User: What is the target, and where does the binder sit on it?

Target sequence: MNIEEVRDYCLKLKNAEESFPFGEDTLVFKVEGKMFLAMSLNDEDPHVAVKCDPDEALLLRDRYKAVVPAHHFNKKHWNDIYLNRDMNDHDIRRWILHSYESVILQLPAAIRRKYEYV

Starting binder: MSARELRRARYKKQARLLLEEFPDYIESGAEGMALLAMEKLARKLEEEGGDDEEMRRLARQIRRTLAEYYANQ

Folding the sequences together gives this model.
Amino acid sequence: MNIEEVRDYCLKLKNAEESFPFGEDTLVFKVEGKMFLAMSLNDEDPHVAVKCDPDEALLLRDRYKAVVPAHHFNKKHWNDIYLNRDMNDHDIRRWILHSYESVILQLPAAIRRKYEYV
Amino acid sequence: MSARELRRARYKKQARLLLEEFPDYIESGAEGMALLAMEKLARKLEEEGGDDEEMRRLARQIRRTLAEYYANQ
Repeated sequence: MNIEEVRDYCLKLKNAEESFPFGEDTLVFKVEGKMFLAMSLNDEDPHVAVKCDPDEALLLRDRYKAVVPAHHFNKKHWNDIYLNRDMNDHDIRRWILHSYESVILQLPAAIRRKYEYV
Repeated sequence: MSARELRRARYKKQARLLLEEFPDYIESGAEGMALLAMEKLARKLEEEGGDDEEMRRLARQIRRTLAEYYANQ
């Protein structure tokens, strides 16, 4: 999976918005103003920082060489996932979705209702 | 608009965004990235500010925000 495929997936998530708050070389995705993904556009070993349930984060780090504690984010709640190691594209997308959903779950109830069902 | 004016406008826009969103980055655990970006941006604002009062003011705001954060660690 590459950076453009990550960007394309995130743009399909409801109300996901890209931004560059940390400079033009770091792509950030937010939902309702809250960040759920960041990635460097210039890294030779591409990876994404994503929010993860703390218990799941530890299990993923144990199972996958692709998953390490985030370098620049709170390590309890954030993983770095390397795009070109031992995690397949389907699972990478699943954990991006998990980050998006985790951010939504912490929003005020009135806002969360926009996302809970069709 | 010149390349310099475009660059200055981008720096000012980024500074206002980072300053506004910094509390959210602390809450979400993203303050490490924000601190790095703010330090780099303050240097750019100082180096390229010249006689631009807004760029100098934004640089001082960023420097104050950084100092306050580290004073509370």

Model: The target is an MmcQ-like protein from Tannerella serpentiformis. Its site includes loops carrying Pro21, Phe22, His72, Phe73 and Asn74, and strands carrying Lys34 and Trp78. Structures and outcomes here are all computed, with nothing measured.

The 73-residue minibinder presents two helices. In the first, Leu17, Leu18 and Tyr25 cover the target's Pro21–Phe22 loop, while Glu21, Asp24 and Glu27 pair with target lysines. Gly29, between the helices, forms a backbone hydrogen bond with target Asn74. In the second, Ala30, Met33 and Ala37 meet the target's aromatic rings.

User: What happens with Glu21Ser and Ala37Lys in the binder?

Model: This candidate is far inferior by the score, so the starting design remains the running best. Glu21 originally forms a salt bridge with target Lys30, and Ala37 rests against target Phe22. The candidate cannot be placed reliably. Losing a charge pair or crowding the ring with lysine could each be responsible.

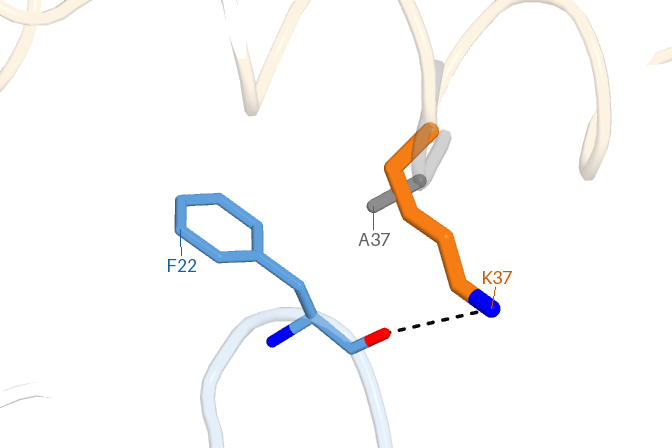
Binder Ala37Lys beside target Phe22, with the old side chain gray, the new one orange and the target blue. Here and below, any dashes link polar atoms that lie close in one sampled model; the discussion ignores those that don't recur across predictions.

User: And Tyr25Leu with Ser28Asp?

Model: The pair is predicted to be tolerated, leaving the running best unchanged. Leu25 keeps tyrosine's contact with target Phe22 but loses target Pro21 and the hydrogen bond to target Lys30. Asp28 gains a salt bridge to target Lys34 and a hydrogen bond to the backbone of target Met35. Elsewhere in the binder, Gln14 gains contacts while Leu18 and Asp24 lose theirs, so the changes may cancel.

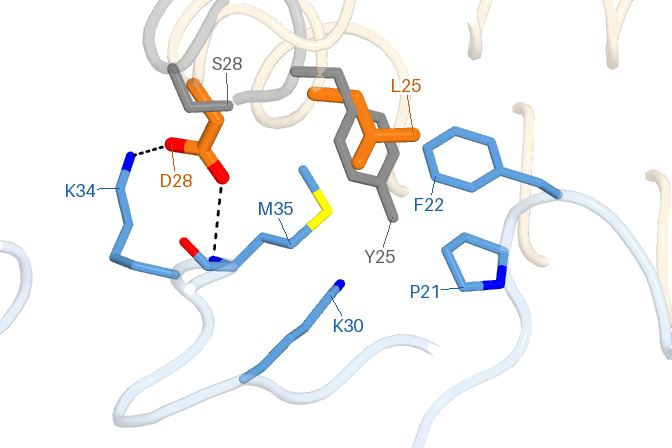
Binder Tyr25Leu and Ser28Asp with target Pro21, Phe22, Lys30, Lys34 and Met35.

User: What about Leu17Pro and Met33Gln?

Model: They are predicted to impair binding and are dropped. In the running best, Leu17 touches target Pro21, and Met33 nestles among target Phe22, Thr26, His72 and Phe73. No dependable arrangement emerges for the candidate. Proline may disrupt the first helix, and polar glutamine may suit those rings poorly.

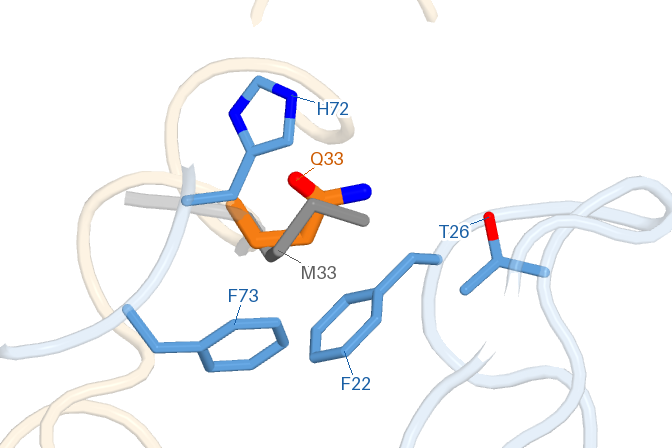
Binder Met33Gln with target Phe22, Thr26, His72 and Phe73.

User: How does Ser28Asp fare with Gly32Pro?

Model: The modelled interface improves, making this the running best. Asp28 keeps the backbone hydrogen bond to target Trp78 and pairs with target Lys34, which binder Asp24 releases. Where glycine only grazes target His72, Pro32 lies against both that ring and target Phe73. Binder Tyr25 and Ala30 also reach target Met35, though binder Leu17 and Leu18 leave target Pro21. Proline often fits near the start of a helix, as here, but neither substitution can be credited alone.

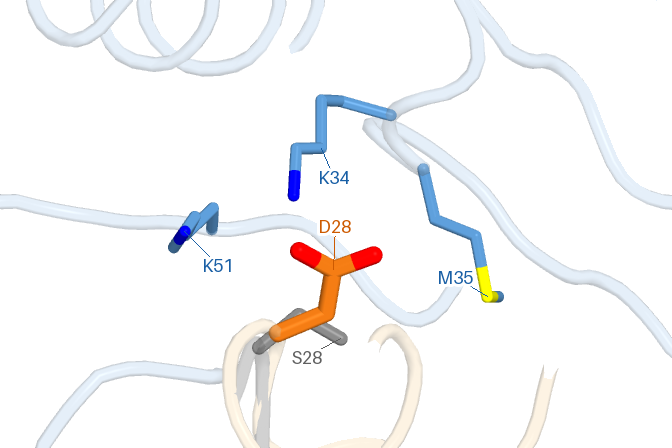
Binder Ser28Asp with target Lys34, Met35 and Lys51.

User: What does Leu36Met do?

Model: It is about level by the score and is not kept. Leu36, in the second helix, has no lasting contact, whereas methionine reaches target His72. Binder Tyr25 also picks up target Pro21. Extra contact evidently need not make a better design.

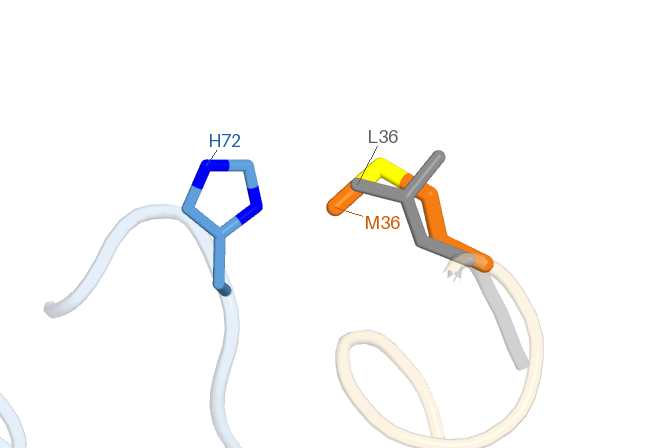
Binder Leu36Met with target His72.

User: And Asp28Trp with Ala30Tyr?

Model: This candidate is superior by the score and becomes the running best. At the end of the first helix, Trp28 trades aspartate's salt bridge for packing against target Lys34 and Gln106. Tyr30 keeps alanine's contacts with target Met35 and Phe73, adds target Trp78, and hydrogen-bonds to the Met35 backbone. Binder Glu21, Tyr25 and Glu27 lose polar links to the target's lysines, while binder Asp24 regains its own. The broader aromatic packing plausibly outweighs those losses.

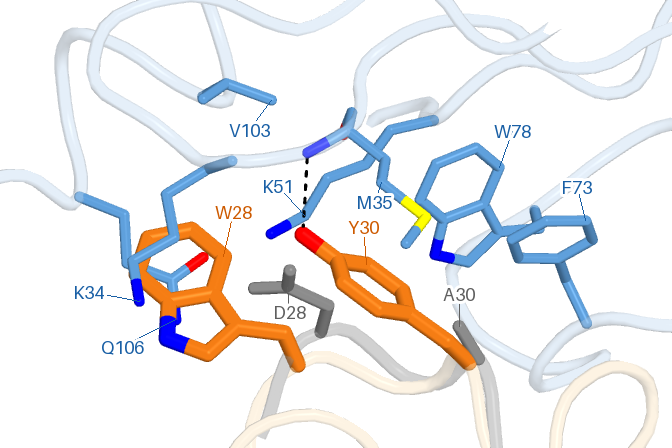
Binder Asp28Trp and Ala30Tyr with target Lys34, Met35, Phe73, Trp78 and Gln106.

User: What if Tyr30Ala restores the alanine?

Model: The modelled interface deteriorates, so Tyr30 stays. Alanine still touches target Met35 and Phe73 but loses target Trp78 and the hydrogen bond. Binder Trp28 also slips off target Gln106, and new polar contacts along the first helix do not compensate. This single substitution indicates that tyrosine contributes in its own right.

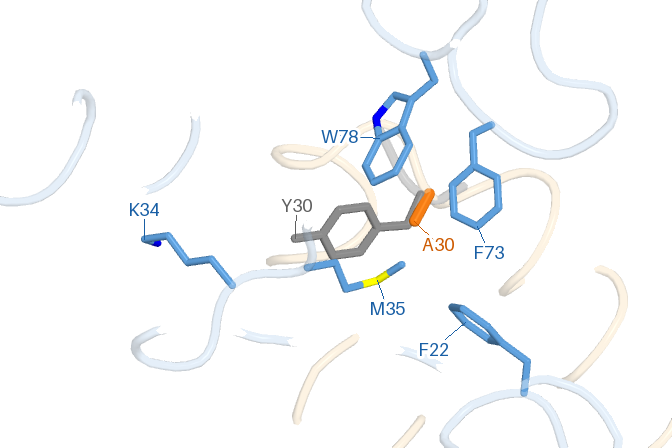
Binder Tyr30Ala with target Met35, Phe73 and Trp78.

User: How about Leu18Phe?

Model: It is predicted to stabilize the complex and joins the running best. Both side chains contact target Phe22 from the first helix, but a ring may fit that ring better. The surroundings shift too: binder Trp28 gains target Val103 and a backbone hydrogen bond to target Trp78, binder Ala34 meets target Phe22, and binder Leu17 and Tyr25 lose packing. The benefit may therefore be partly indirect.

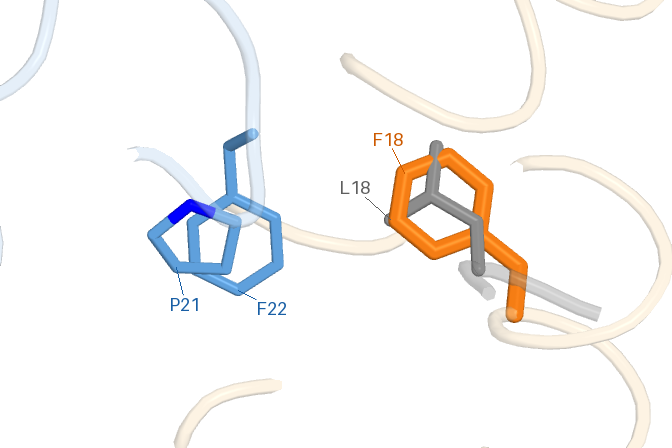
Binder Leu18Phe with target Pro21 and Phe22.

User: What follows from Trp28Asp?

Model: It is predicted to be very damaging, and Trp28 is retained. Aspartate forms a salt bridge with target Lys34 but gives up target Val103, Gln106 and Trp78. Binder Asp24 loses its bridge as well. Although aspartate features in an earlier running best, its charge seems a poor replacement for tryptophan's broad surface.

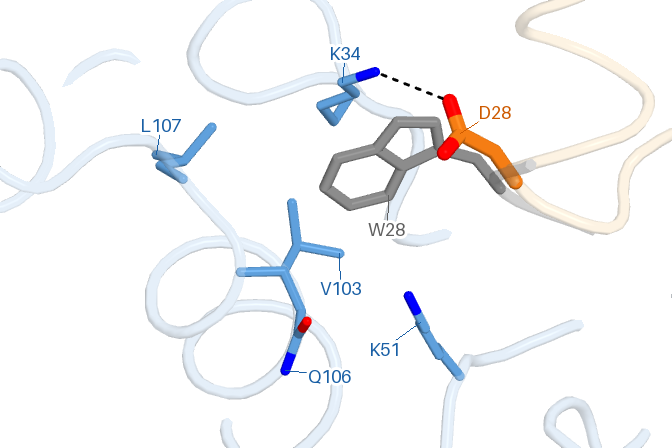
Binder Trp28Asp with target Lys34, Val103 and Gln106.

User: And Glu20Ala with Tyr30Ala?

Model: The candidate is far inferior by the score and is discarded. Glu20, in the first helix, has no persistent target partner, while Tyr30 engages target Met35, Phe73 and Trp78. The new placement is uncertain. Losing tyrosine probably hurts again, though an indirect effect of Glu20Ala cannot be excluded.

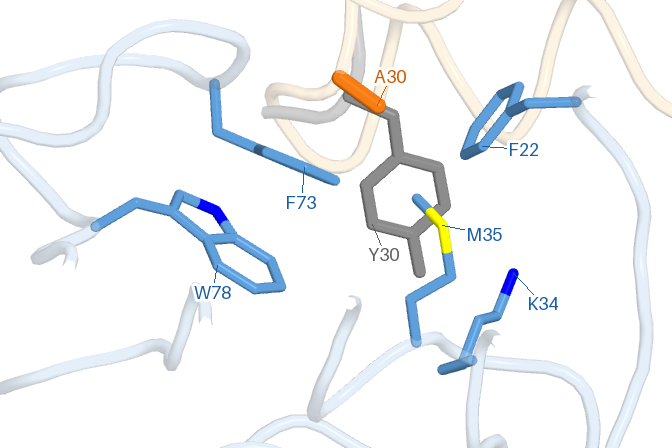
Binder Tyr30Ala with target Met35, Phe73 and Trp78.

User: What about Trp28Asp with Leu36Met?

Model: The modelled interface deteriorates sharply, and neither is kept. Met36 settles against target His72, which leucine only brushes, but Asp28 offers just a salt bridge to target Lys34 in place of tryptophan's packing. The outcome resembles Trp28Asp alone, suggesting that methionine cannot rescue it.

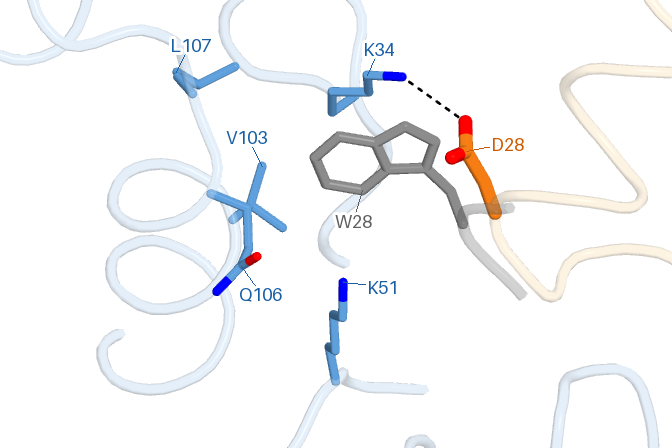
Binder Trp28Asp with target Lys34, Val103 and Gln106.

User: How do Tyr30Arg and Glu31Gln fare?

Model: They are predicted to impair binding severely, so the running best stands. Both sit early in the second helix, where Glu31 only skims target Asn74. The candidate's contacts cannot be trusted, but charged, flexible arginine may be ill suited to tyrosine's place among target Met35, Phe73 and Trp78. The two effects are not separated.

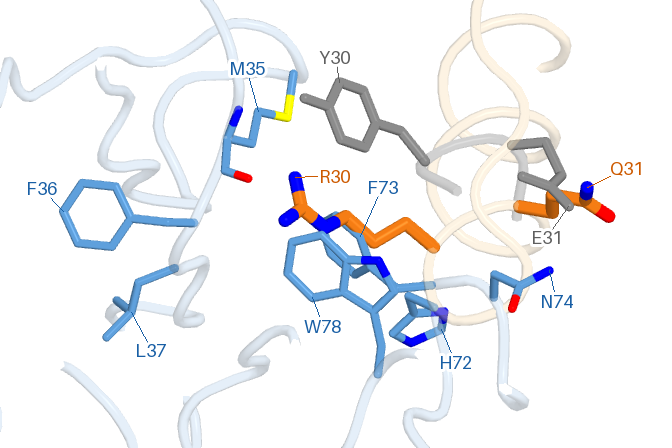
Binder Tyr30Arg and Glu31Gln, overlaid on the running best's pose, with target Met35, Phe73, Asn74 and Trp78.

User: And Tyr30Ala with Ala37Ser?

Model: This pair is predicted to destabilize the complex greatly and is rejected. It removes the tyrosine ring and puts a hydroxyl where Ala37 meets target Phe22. Both could weaken nonpolar packing, but no convincing placement is available to check this, and serine's share is unknown.

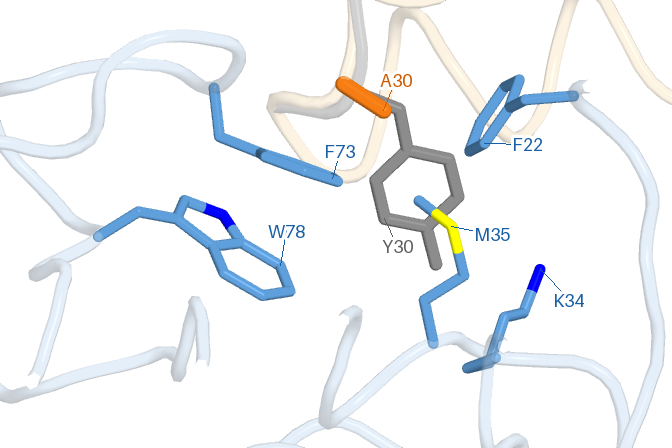
Binder Tyr30Ala with target Phe22, Met35, Phe73 and Trp78.

User: What do Gln14Ile and Ala34Val do?

Model: They are predicted to be highly damaging and are not carried forward. Gln14, in the first helix, has a marginal contact with target Pro21, and isoleucine finds no regular partner. Val34, in the second, still touches target Phe22 as alanine does. These contacts do not explain so large a decline.

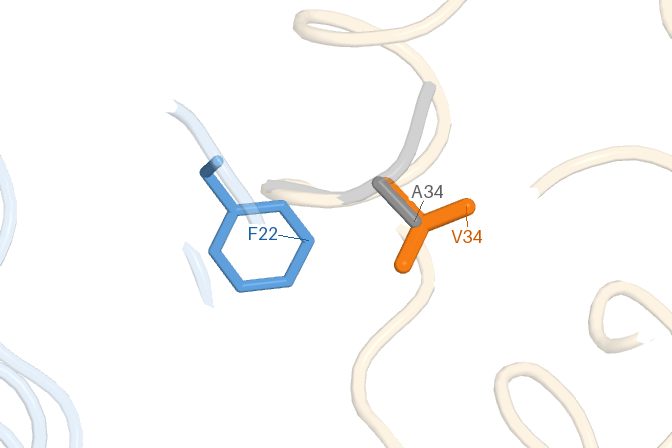
Binder Ala34Val with target Phe22.

User: How about Trp28Tyr and Met33Leu?

Model: The candidate is much inferior by the score, leaving the running best in place. Its position on the target is unresolved. Tyrosine may not span target Lys34, Val103 and Gln106 as tryptophan does, and branched leucine may fit less well than methionine among target Phe22, His72 and Phe73. Either could matter, however conservative they look.

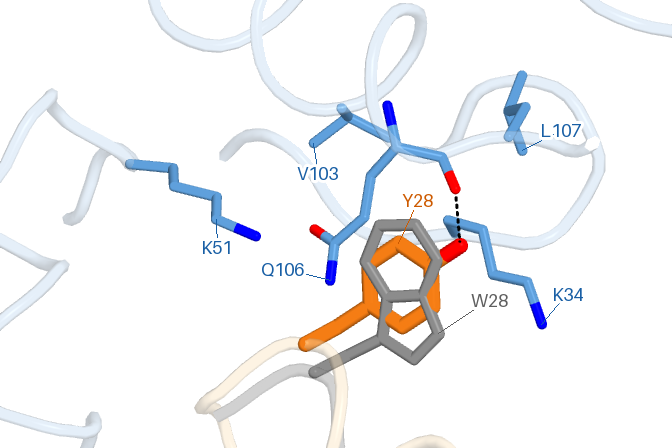
Binder Trp28Tyr with target Lys34, Val103 and Gln106.

User: And Ala34Leu?

Model: The modelled interface deteriorates badly, so alanine stays. Leucine loses alanine's contact with target Phe22, and binder Phe18 and Ala37 lose that ring too. The larger side chain probably forces a snug patch apart, which would also fit the outcome of the valine candidate.

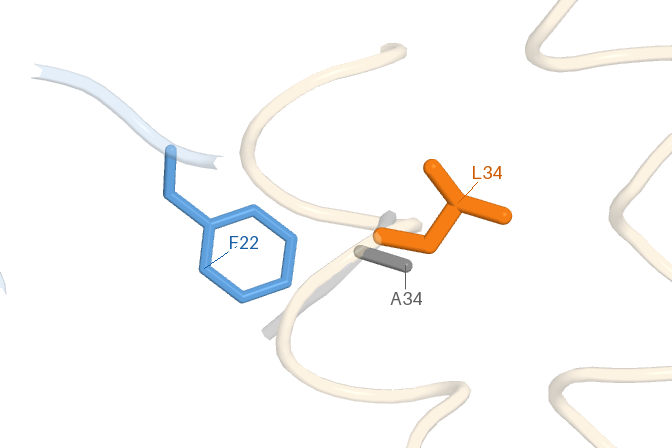
Binder Ala34Leu with target Phe22.

User: Which design is best overall?

Model: It carries Leu18Phe, Ser28Trp, Ala30Tyr and Gly32Pro. It is far superior to the start by the score, and its interface is predicted with confidence.

Final binder: MSARELRRARYKKQARLFLEEFPDYIEWGYEPMALLAMEKLARKLEEEGGDDEEMRRLARQIRRTLAEYYANQ

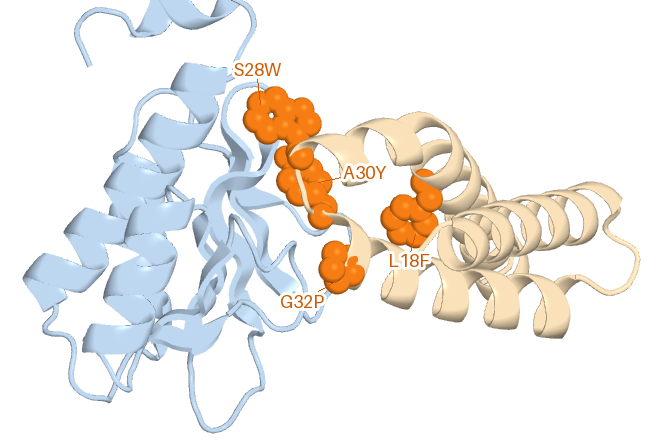
The final complex, with the target pale blue, the binder pale orange and side chains that differ from the start as orange spheres.

User: What does this target want from a binder?

Model: The predictions favor large aromatics flanking the turn between the binder's helices: Trp28 against target Lys34, Val103 and Gln106, and Tyr30 against target Met35, Phe73 and Trp78, with a hydrogen bond to the Met35 backbone. Around target Phe22, they favor aromatic Phe18 and small Ala34 on the binder. Single substitutions support all four choices.

Less directly supported are binder Pro32 and Met33 against target His72 and Phe73, and binder Ala37 against target Phe22. Backbone hydrogen bonds from binder Trp28, Gly29 and Met33, and a salt bridge from binder Asp24 to target Lys34, complete the modelled interface.

The predictions argue against shrinking binder positions 28 or 30, trading their rings for charges, or adding bulk at 34. Polar side chains at 33 and 37 also look unfavorable, though that evidence comes only from paired substitutions.